# Shaping a minibinder for a DUF3015 domain-containing protein

The target is a DUF3015 domain-containing protein from Hyphomonadaceae.

Target sequence: MCLLAVASCEQETSERHSSAGINETQIRLIANDLAVEKGMNLLCEANGEDNLSTFMEELRHSGISKEVRESIAADSVVMMNKISTEEPEYICTPEMFESSAIRVAEARKKWDEMRGITQ

Starting binder sequence: MSRREYYRKIMLEALISSLKRIIRKYKRINGGKGGKEEAIKEAIKFIRLLISLIDIIIRVLND

Predicted structure:
């Protein structure tokens, strides 16, 4: 008798899109958060770190194809340009910066994990 | 058009958009309108955006 239909909560854990453990969908999400951060820093004249530029340099050394990196760069410049047209009153608030800082910290952590760089 | 040409076109269009905003601020300054200091500060802000866009583009195109 089958005592219970064991609903194994195991999800497919082998969703890899690259040989280096790099997930293209995830790197695009990471890049988006970093592009928003950079756009906000430029709009609000903040002196925050340039995490987007750091990320793009790291992508160059991670085996990601040039076509994918160009696509990510294009999306990033579109996002930064879009943010630059916003009204500073609505964007340049402590709440928006705190929210962005949380997303950026999570994005950096995910990127480090994808590269096997655990601190 | 190839996908790479398409992405490069998108990046160039963003640059042109930023340049047009700088030109509009420059015309306001040369029009003798009051608030020249504010218009100059805004132009500098858009120049910083332009430099940031160029930096990203150069990083991906020069490898």
């Amino acid at each position: 008798m089958c005592l219970l239909a064991v609903a194994s909560c195991e999800q497919e854990t082998s969703e890899r899109h690259s040989s280096a453990g790099i997930n293209e969908t995830q790197i695009r999400l990471i890049a988006n958060d970093l592009a928003v951060e950079k756009g906000m820093n430029l709009l609000c004249e903040a002196n925050g770190e340039d995490n987007l530029s750091t990320f793009m340099e790291e992508l160059r050394h991670s085996g990601i194809s040039k076509e994918v990196r160009e696509s990510i760069a294009a999306d990033s410049v579109v996002m930064m340009n879009k943010i630059s047209t916003e009204e500073p009153e609505y964007i340049c608030t402590p709440e928006m910066f705190e929210s962005s800082a949380i997303r950026v910290a999570e994005a950096r952590k995910k990127w480090d994990e994808m590269r096997g760089i655990t601190q | 058009m190839s996908r790479r040409e398409y992405y490069r076109k998108i990046m160039l269009e963003a640059l042109i958009s930023s340049l047009k905003r700088i030109i509009r601020k420059y015309k306001r300054i040369n029009g003798g309108k009051g608030g020249k200091e504010e218009a100059i500060k805004e132009a500098i802000k858009f120049i910083r955006l332009l430099i940031s866009l160029i930096d990203i583009i150069i990083r991906v195109l020069n490898d």

Every structure and every effect on binding described here is a computer prediction rather than a measurement.

## 1. Arg4Met

What happens when Arg4Met removes a positive charge from the binder's first helix?

Prediction: The substitution stabilizes the complex and becomes the baseline. Arg4 formed a salt bridge with target Glu70 but also sat near the positive Lys66. Methionine packs against target Lys66 and Glu67. Relief from repulsion may outweigh the loss of that bridge and of another between binder Arg59 and target Glu57.

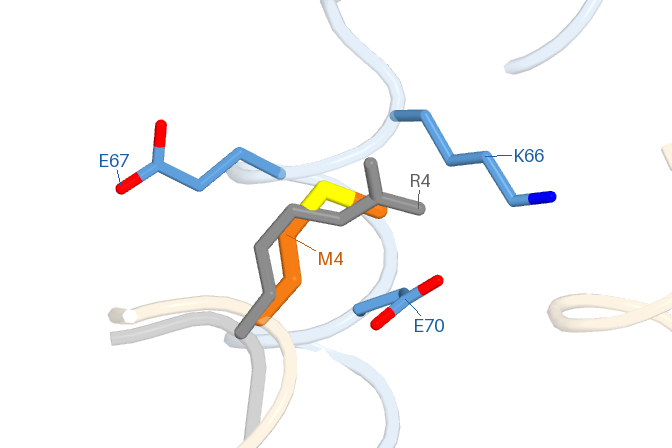
Arg4Met beside target Lys66, Glu67 and Glu70, with the old side chain gray, the new one orange and target residues blue. These views use one predicted model apiece and draw its polar contacts as dashes; the discussion ignores those that don't recur across predictions.

## 2. Arg8Val and Arg59Glu

How does the binder fare with Arg8Val in its first helix and Arg59Glu in its second?

Prediction: The complex is strongly destabilized, and no reliable binding arrangement emerges. Valine cannot keep Arg8's salt bridge to target Glu70. Arg59 only grazed target Ser53, but a glutamate there might repel the nearby Glu57. Either substitution could be responsible.

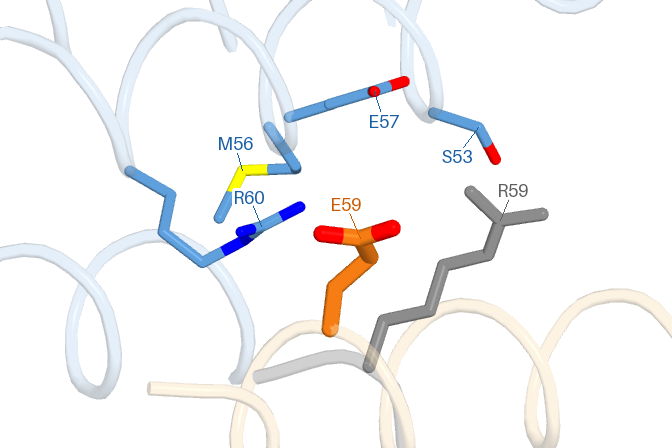
Arg59Glu with target Ser53, Met56, Glu57 and Arg60.

## 3. Tyr7Arg and Met11Phe

What follows from Tyr7Arg and Met11Phe, one turn apart on the first helix?

Prediction: This pair greatly destabilizes the complex, leaving the binder's placement uncertain. Tyr7 lay against target Glu70 and Ser71, and Met11 against target Ala73 and Ala74. A rigid ring may fit those alanines less well than flexible methionine, though the arginine could equally be the cause.

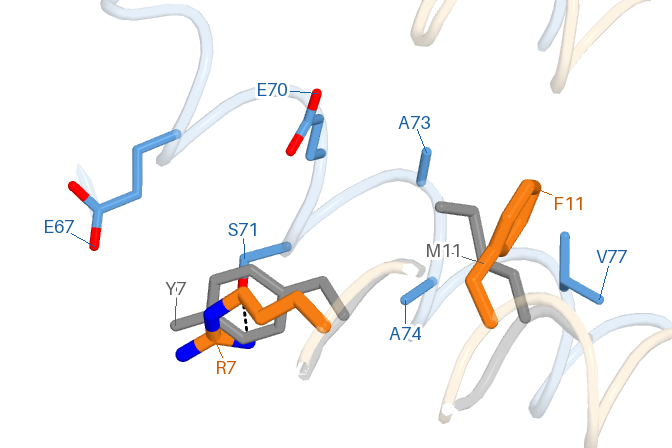
Met11Phe and Tyr7Arg with target Glu70, Ser71, Ala73 and Ala74.

## 4. Arg59Tyr

What does an aromatic ring do in the second helix, through Arg59Tyr?

Prediction: Stability falls sharply. Where arginine just brushed target Ser53, tyrosine packs against Ser53, Met56 and Glu57. However, the backbone of binder Leu61 loses its hydrogen bond to target Lys66. The contacts alone do not explain so large a drop.

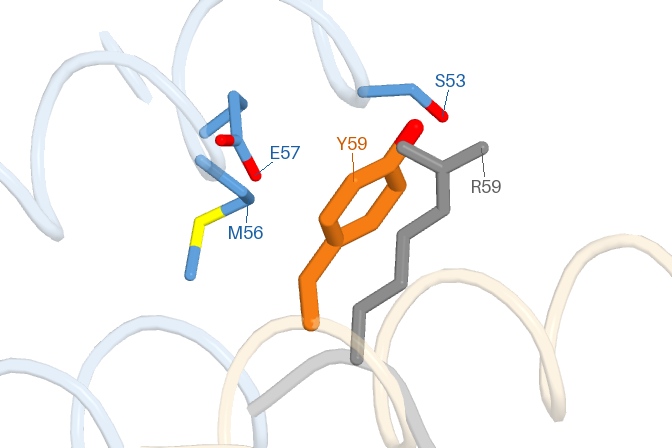
Arg59Tyr with target Ser53, Met56 and Glu57.

## 5. Val60Lys

How does Val60Lys, near the end of the second helix, affect the complex?

Prediction: It is heavily destabilizing, and the binder finds no dependable position. Val60 nestled against target Arg69, Glu70 and Ala73. Lysine might seem a partner for Glu70, but it probably forces a long, charged side chain into a snug site beside the positive Arg69.

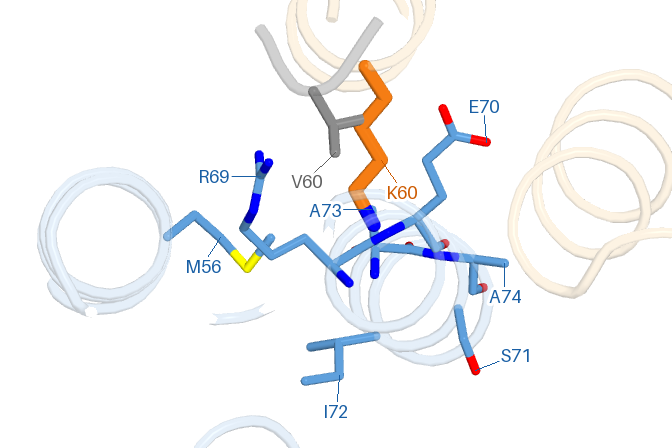
Val60Lys laid onto the baseline's pose, with target Arg69, Glu70 and Ala73.

## 6. Tyr7Arg and Ala14Tyr

What if Tyr7Arg is paired with Ala14Tyr, farther along the first helix?

Prediction: The variant is far less stable than the baseline, with no convincing bound structure. Tyr7's packing on target Glu70 and Ser71 is given up, and a large ring replaces an alanine that only skimmed target Val77 and Asn81. Crowding is possible. Arg7 also comes under suspicion, although it is never tested alone.

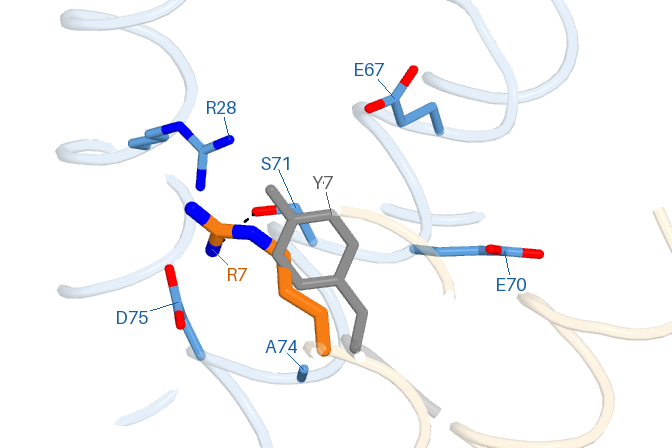
Tyr7Arg with target Glu67, Glu70, Ser71 and Ala74.

## 7. Met4Phe

What comes of Met4Phe, which exchanges one hydrophobic side chain for another?

Prediction: A large destabilization results, and the binding geometry becomes unclear. Met4 rested against target Lys66 and Glu67. Methionine and the original arginine are both slender and flexible, so this site may need a side chain that can bend around its neighbors.

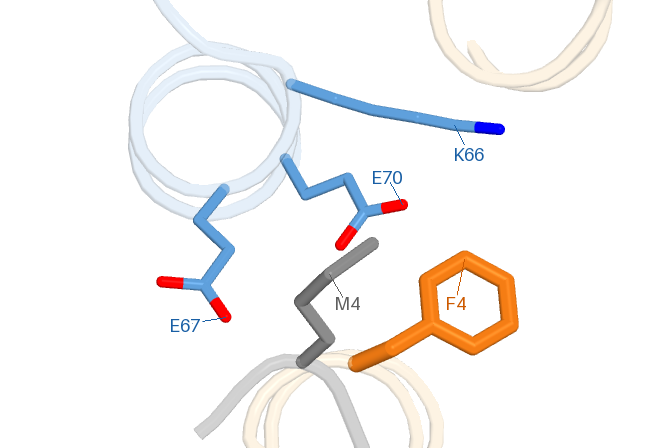
Met4Phe with target Lys66, Glu67 and Glu70.

## 8. Tyr7Asp and Arg59Ile

How do Tyr7Asp and Arg59Ile, one on each helix, change matters?

Prediction: Together they stabilize the complex, and both enter the baseline. Asp7 keeps tyrosine's contacts with target Glu70 and Ser71 and adds Ala74. Ile59 packs against target Ser53, Met56 and Glu57, which arginine hardly engaged.

Tyr59 touched the same residues and likewise cost binder Leu61 its hydrogen bond, so those changes cannot explain the different outcomes. Compact side chains may let the helices seat better, but neither substitution can take sole credit.

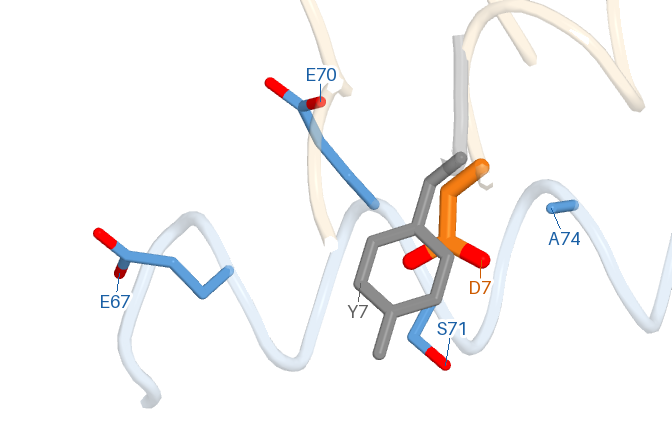
Tyr7Asp with target Glu67, Glu70, Ser71 and Ala74.

## 9. Leu53Trp

What is the effect of enlarging a hydrophobic residue in the second helix with Leu53Trp?

Prediction: The complex is markedly destabilized. Leucine packed against target Val77 and Met80, whereas tryptophan keeps only Val77. Binder Ile10 loses target Ala74, and binder Lys45 loses its hydrogen bond to the backbone of target Leu43. Despite some new packing elsewhere, the bulky ring seems to shift the binder out of its fit.

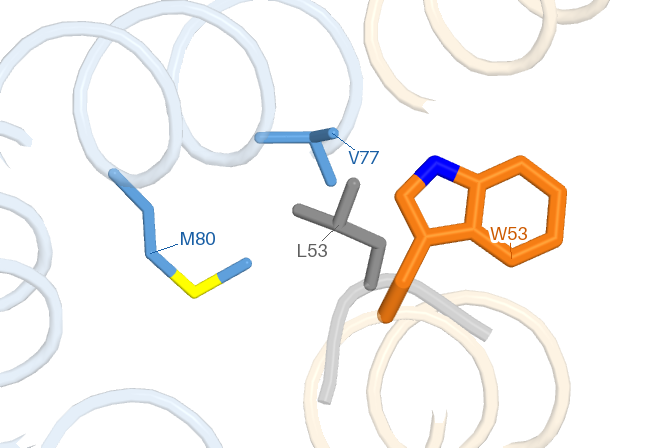
Leu53Trp with target Val77 and Met80.

## 10. Met4Asp and Leu49Phe

Where does combining Met4Asp with Leu49Phe lead?

Prediction: It leads to a much less stable complex with no trustworthy arrangement. Aspartate replaces methionine's packing on target Lys66 and Glu67 with a short, negative side chain near Glu67 and Glu70. Phenylalanine adds bulk where Leu49 met target Ser84. Repulsion and crowding are both plausible.

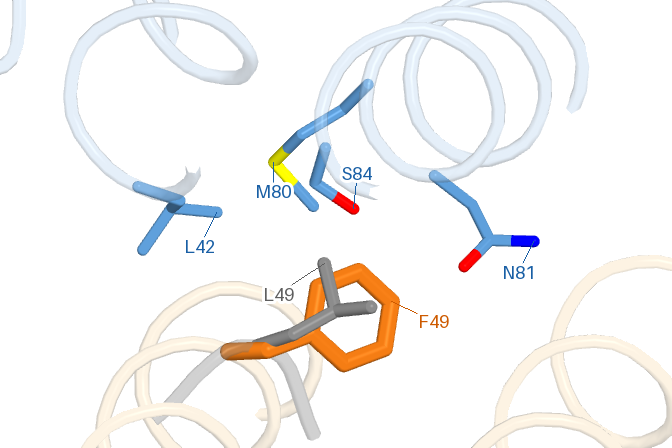
Leu49Phe with target Leu42, Met80, Asn81 and Ser84.

## 11. Lys45Arg and Ser52Ala

What do two conservative substitutions in the second helix, Lys45Arg and Ser52Ala, bring about?

Prediction: The complex gains stability, and both are carried forward. Lys45 touched target Glu45 and hydrogen-bonded to the backbone of target Leu43. Arginine instead packs on Leu43 and bonds to the backbone of Ser84. Ala52 keeps serine's contact with target Leu42, and its nonpolar, helix-favoring side chain may suit that spot better. Binder Asp63 also gains a salt bridge to target Lys66. The individual contributions cannot be separated.

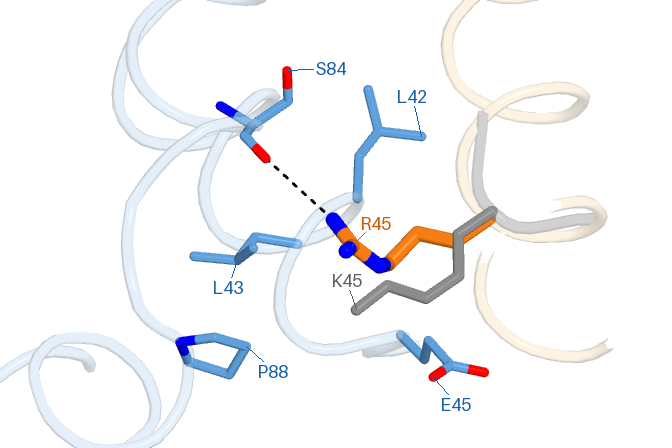
Lys45Arg with target Leu43, Glu45 and Ser84.

## 12. Ala14Asn and Lys25Tyr

How does the complex respond to Ala14Asn and Lys25Tyr in the first helix?

Prediction: It is stabilized, making this variant the baseline. Alanine scarcely reached target Val77 and Asn81, but asparagine packs against Val77, Val78 and Asn81 and hydrogen-bonds to Asn81. Binder residue 25 has no lasting target contact before or after. That points toward Asn14, though an indirect effect of Tyr25 remains possible.

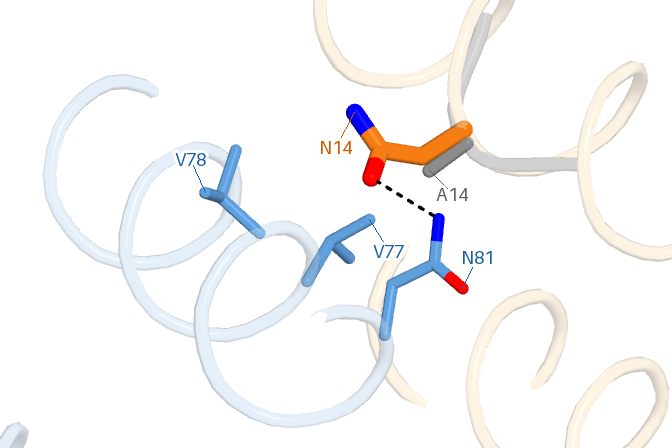
Ala14Asn with target Val77, Val78 and Asn81.

## 13. Lys36Arg and Asp55Lys

What results from Lys36Arg and the charge reversal Asp55Lys, both in the second helix?

Prediction: The pair destabilizes the complex. Neither original residue steadily touched the target, nor does Arg36. Lys55 forms a salt bridge with target Asp50 and packs on Ser53. Yet binder Asn14, Leu49 and Ala52 lose packing on target Asn81, Met80 and Leu42, respectively. Those losses may outweigh the bridge and the other new contacts.

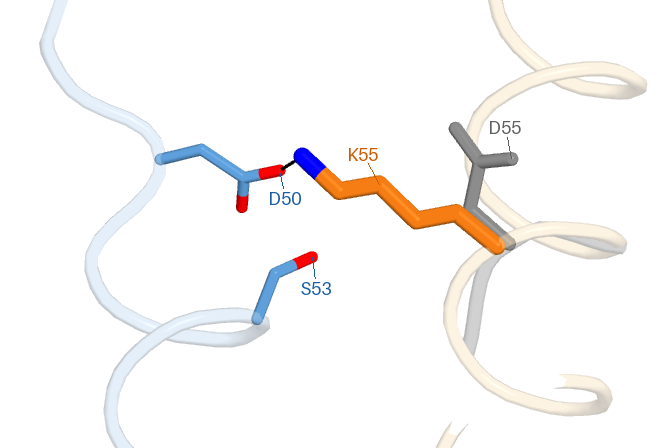
Asp55Lys with target Asp50 and Ser53.

## 14. Asn14Gln and Asp63Tyr

What happens with Asn14Gln in the first helix and Asp63Tyr at the binder's tail?

Prediction: Stability drops steeply. The longer Gln14 retains the hydrogen bond to target Asn81 but packs only on Val78. Asp63 lay against target Lys66 and formed a salt bridge with Arg69, while tyrosine makes no persistent contact. Poorer packing and the lost charge pairing could each contribute.

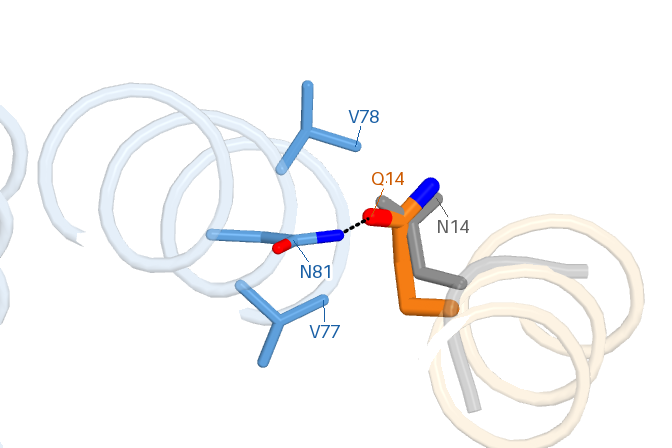
Asn14Gln with target Val77, Val78 and Asn81.

## 15. Asp7Asn and Phe46Tyr

How much do Asp7Asn and Phe46Tyr, which roughly preserve side-chain size, alter the outcome?

Prediction: Stability is essentially unchanged, and the baseline stays. Asn7 keeps aspartate's contacts with target Ser71 and Ala74 and also touches Glu70. Tyr46 trades phenylalanine's packing on target Ser84 for a hydrogen bond to its backbone. Unless the effects cancel, binder position 7 does not seem to need a negative charge.

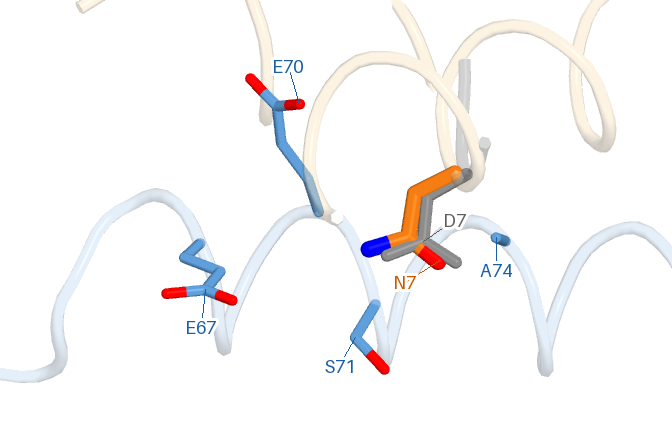
Asp7Asn with target Glu67, Glu70, Ser71 and Ala74.

## 16. Met11Arg and Leu53Trp

What if Met11Arg in the first helix accompanies Leu53Trp in the second?

Prediction: The complex is severely destabilized and has no well-defined bound form. Arginine brings a charge to where Met11 covered the nonpolar target Ala73 and Ala74. Tryptophan replaces the leucine that fitted target Val77 and Met80. Because Leu53Trp is already very unfavorable alone, arginine's share is unknown.

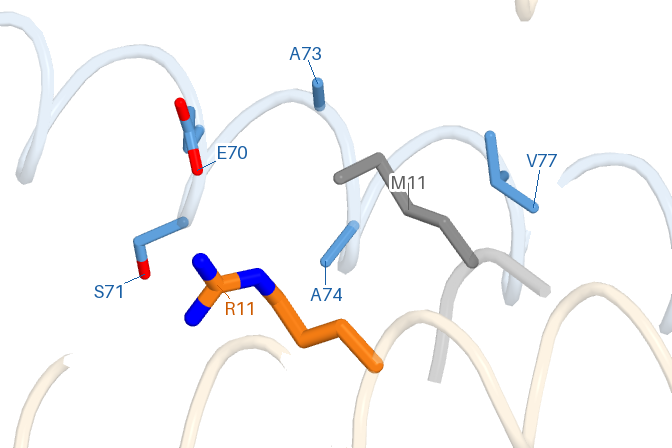
Met11Arg laid onto the baseline's pose, with target Ala73, Ala74 and Val77.

## 17. Arg8Glu

What does reversing a charge in the first helix with Arg8Glu do?

Prediction: It strongly destabilizes the complex, and no credible placement is found. Like the original Arg4, binder Arg8 sat near target Lys66 while forming a salt bridge with Glu70. Here the bridge appears to matter more: glutamate would turn that attraction into repulsion. The unfavorable variant containing Arg8Val fits this reading.

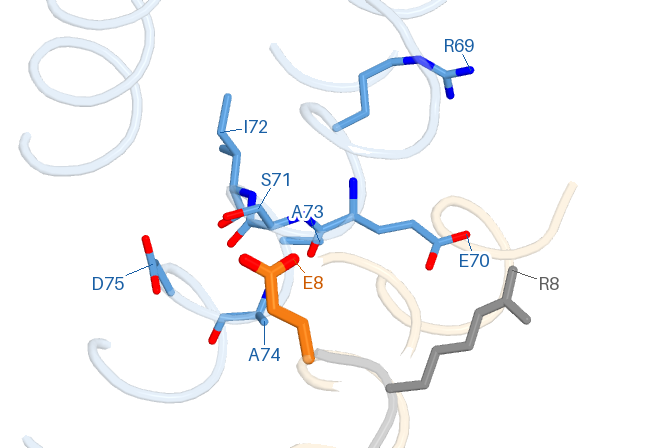
Arg8Glu laid onto the baseline's pose, with target Arg69, Glu70 and Ala73.

## What the predictions favor

The best design is variant 12, which carries Arg4Met, Tyr7Asp, Ala14Asn, Lys25Tyr, Lys45Arg, Ser52Ala and Arg59Ile. It is predicted to form a far more stable complex than the starting binder, with a confidently modelled interface.

Final binder sequence: MSRMEYDRKIMLENLISSLKRIIRYYKRINGGKGGKEEAIKEAIRFIRLLIALIDIIIIVLND

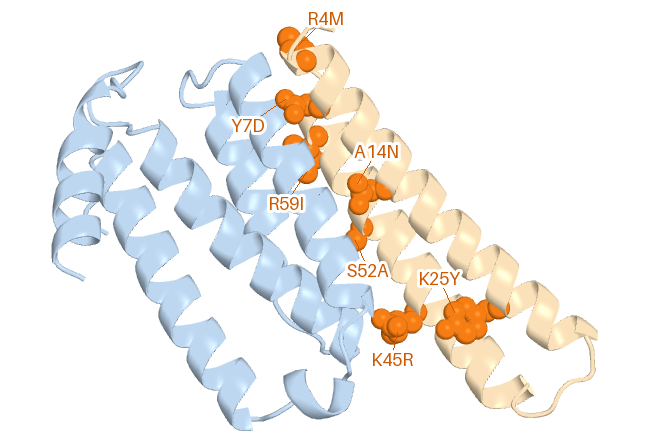
The whole final complex, with the target pale blue, the binder pale orange and side chains that differ from the start as orange spheres.

The predictions favor moderately sized hydrophobic side chains over target Ala73, Ala74, Val77 and Met80, supplied by binder Ile10, Met11, Leu49, Leu53, Ile56 and Val60. Beside these, binder Ile59 covers target Met56 and Ala52 meets target Leu42. Flexible, neutral Met4 is preferred next to target Glu67.

Among polar contacts, the favored design pairs binder Arg8 with target Glu70, Asp63 with target Arg69, and Arg48 with target Glu45. Binder Asn14 hydrogen-bonds to target Asn81, and Arg45 to the backbone of target Ser84. A small polar residue, aspartate or asparagine, suits binder position 7. Several of these preferences rest on paired substitutions or on modelled contacts alone.

The clearest things to avoid, according to the predictions, are phenylalanine at binder position 4, glutamate at 8, tryptophan at 53, tyrosine at 59 and lysine at 60. This target appears to reward a close fit over added bulk, and a new salt bridge may not pay if it disturbs the surrounding packing.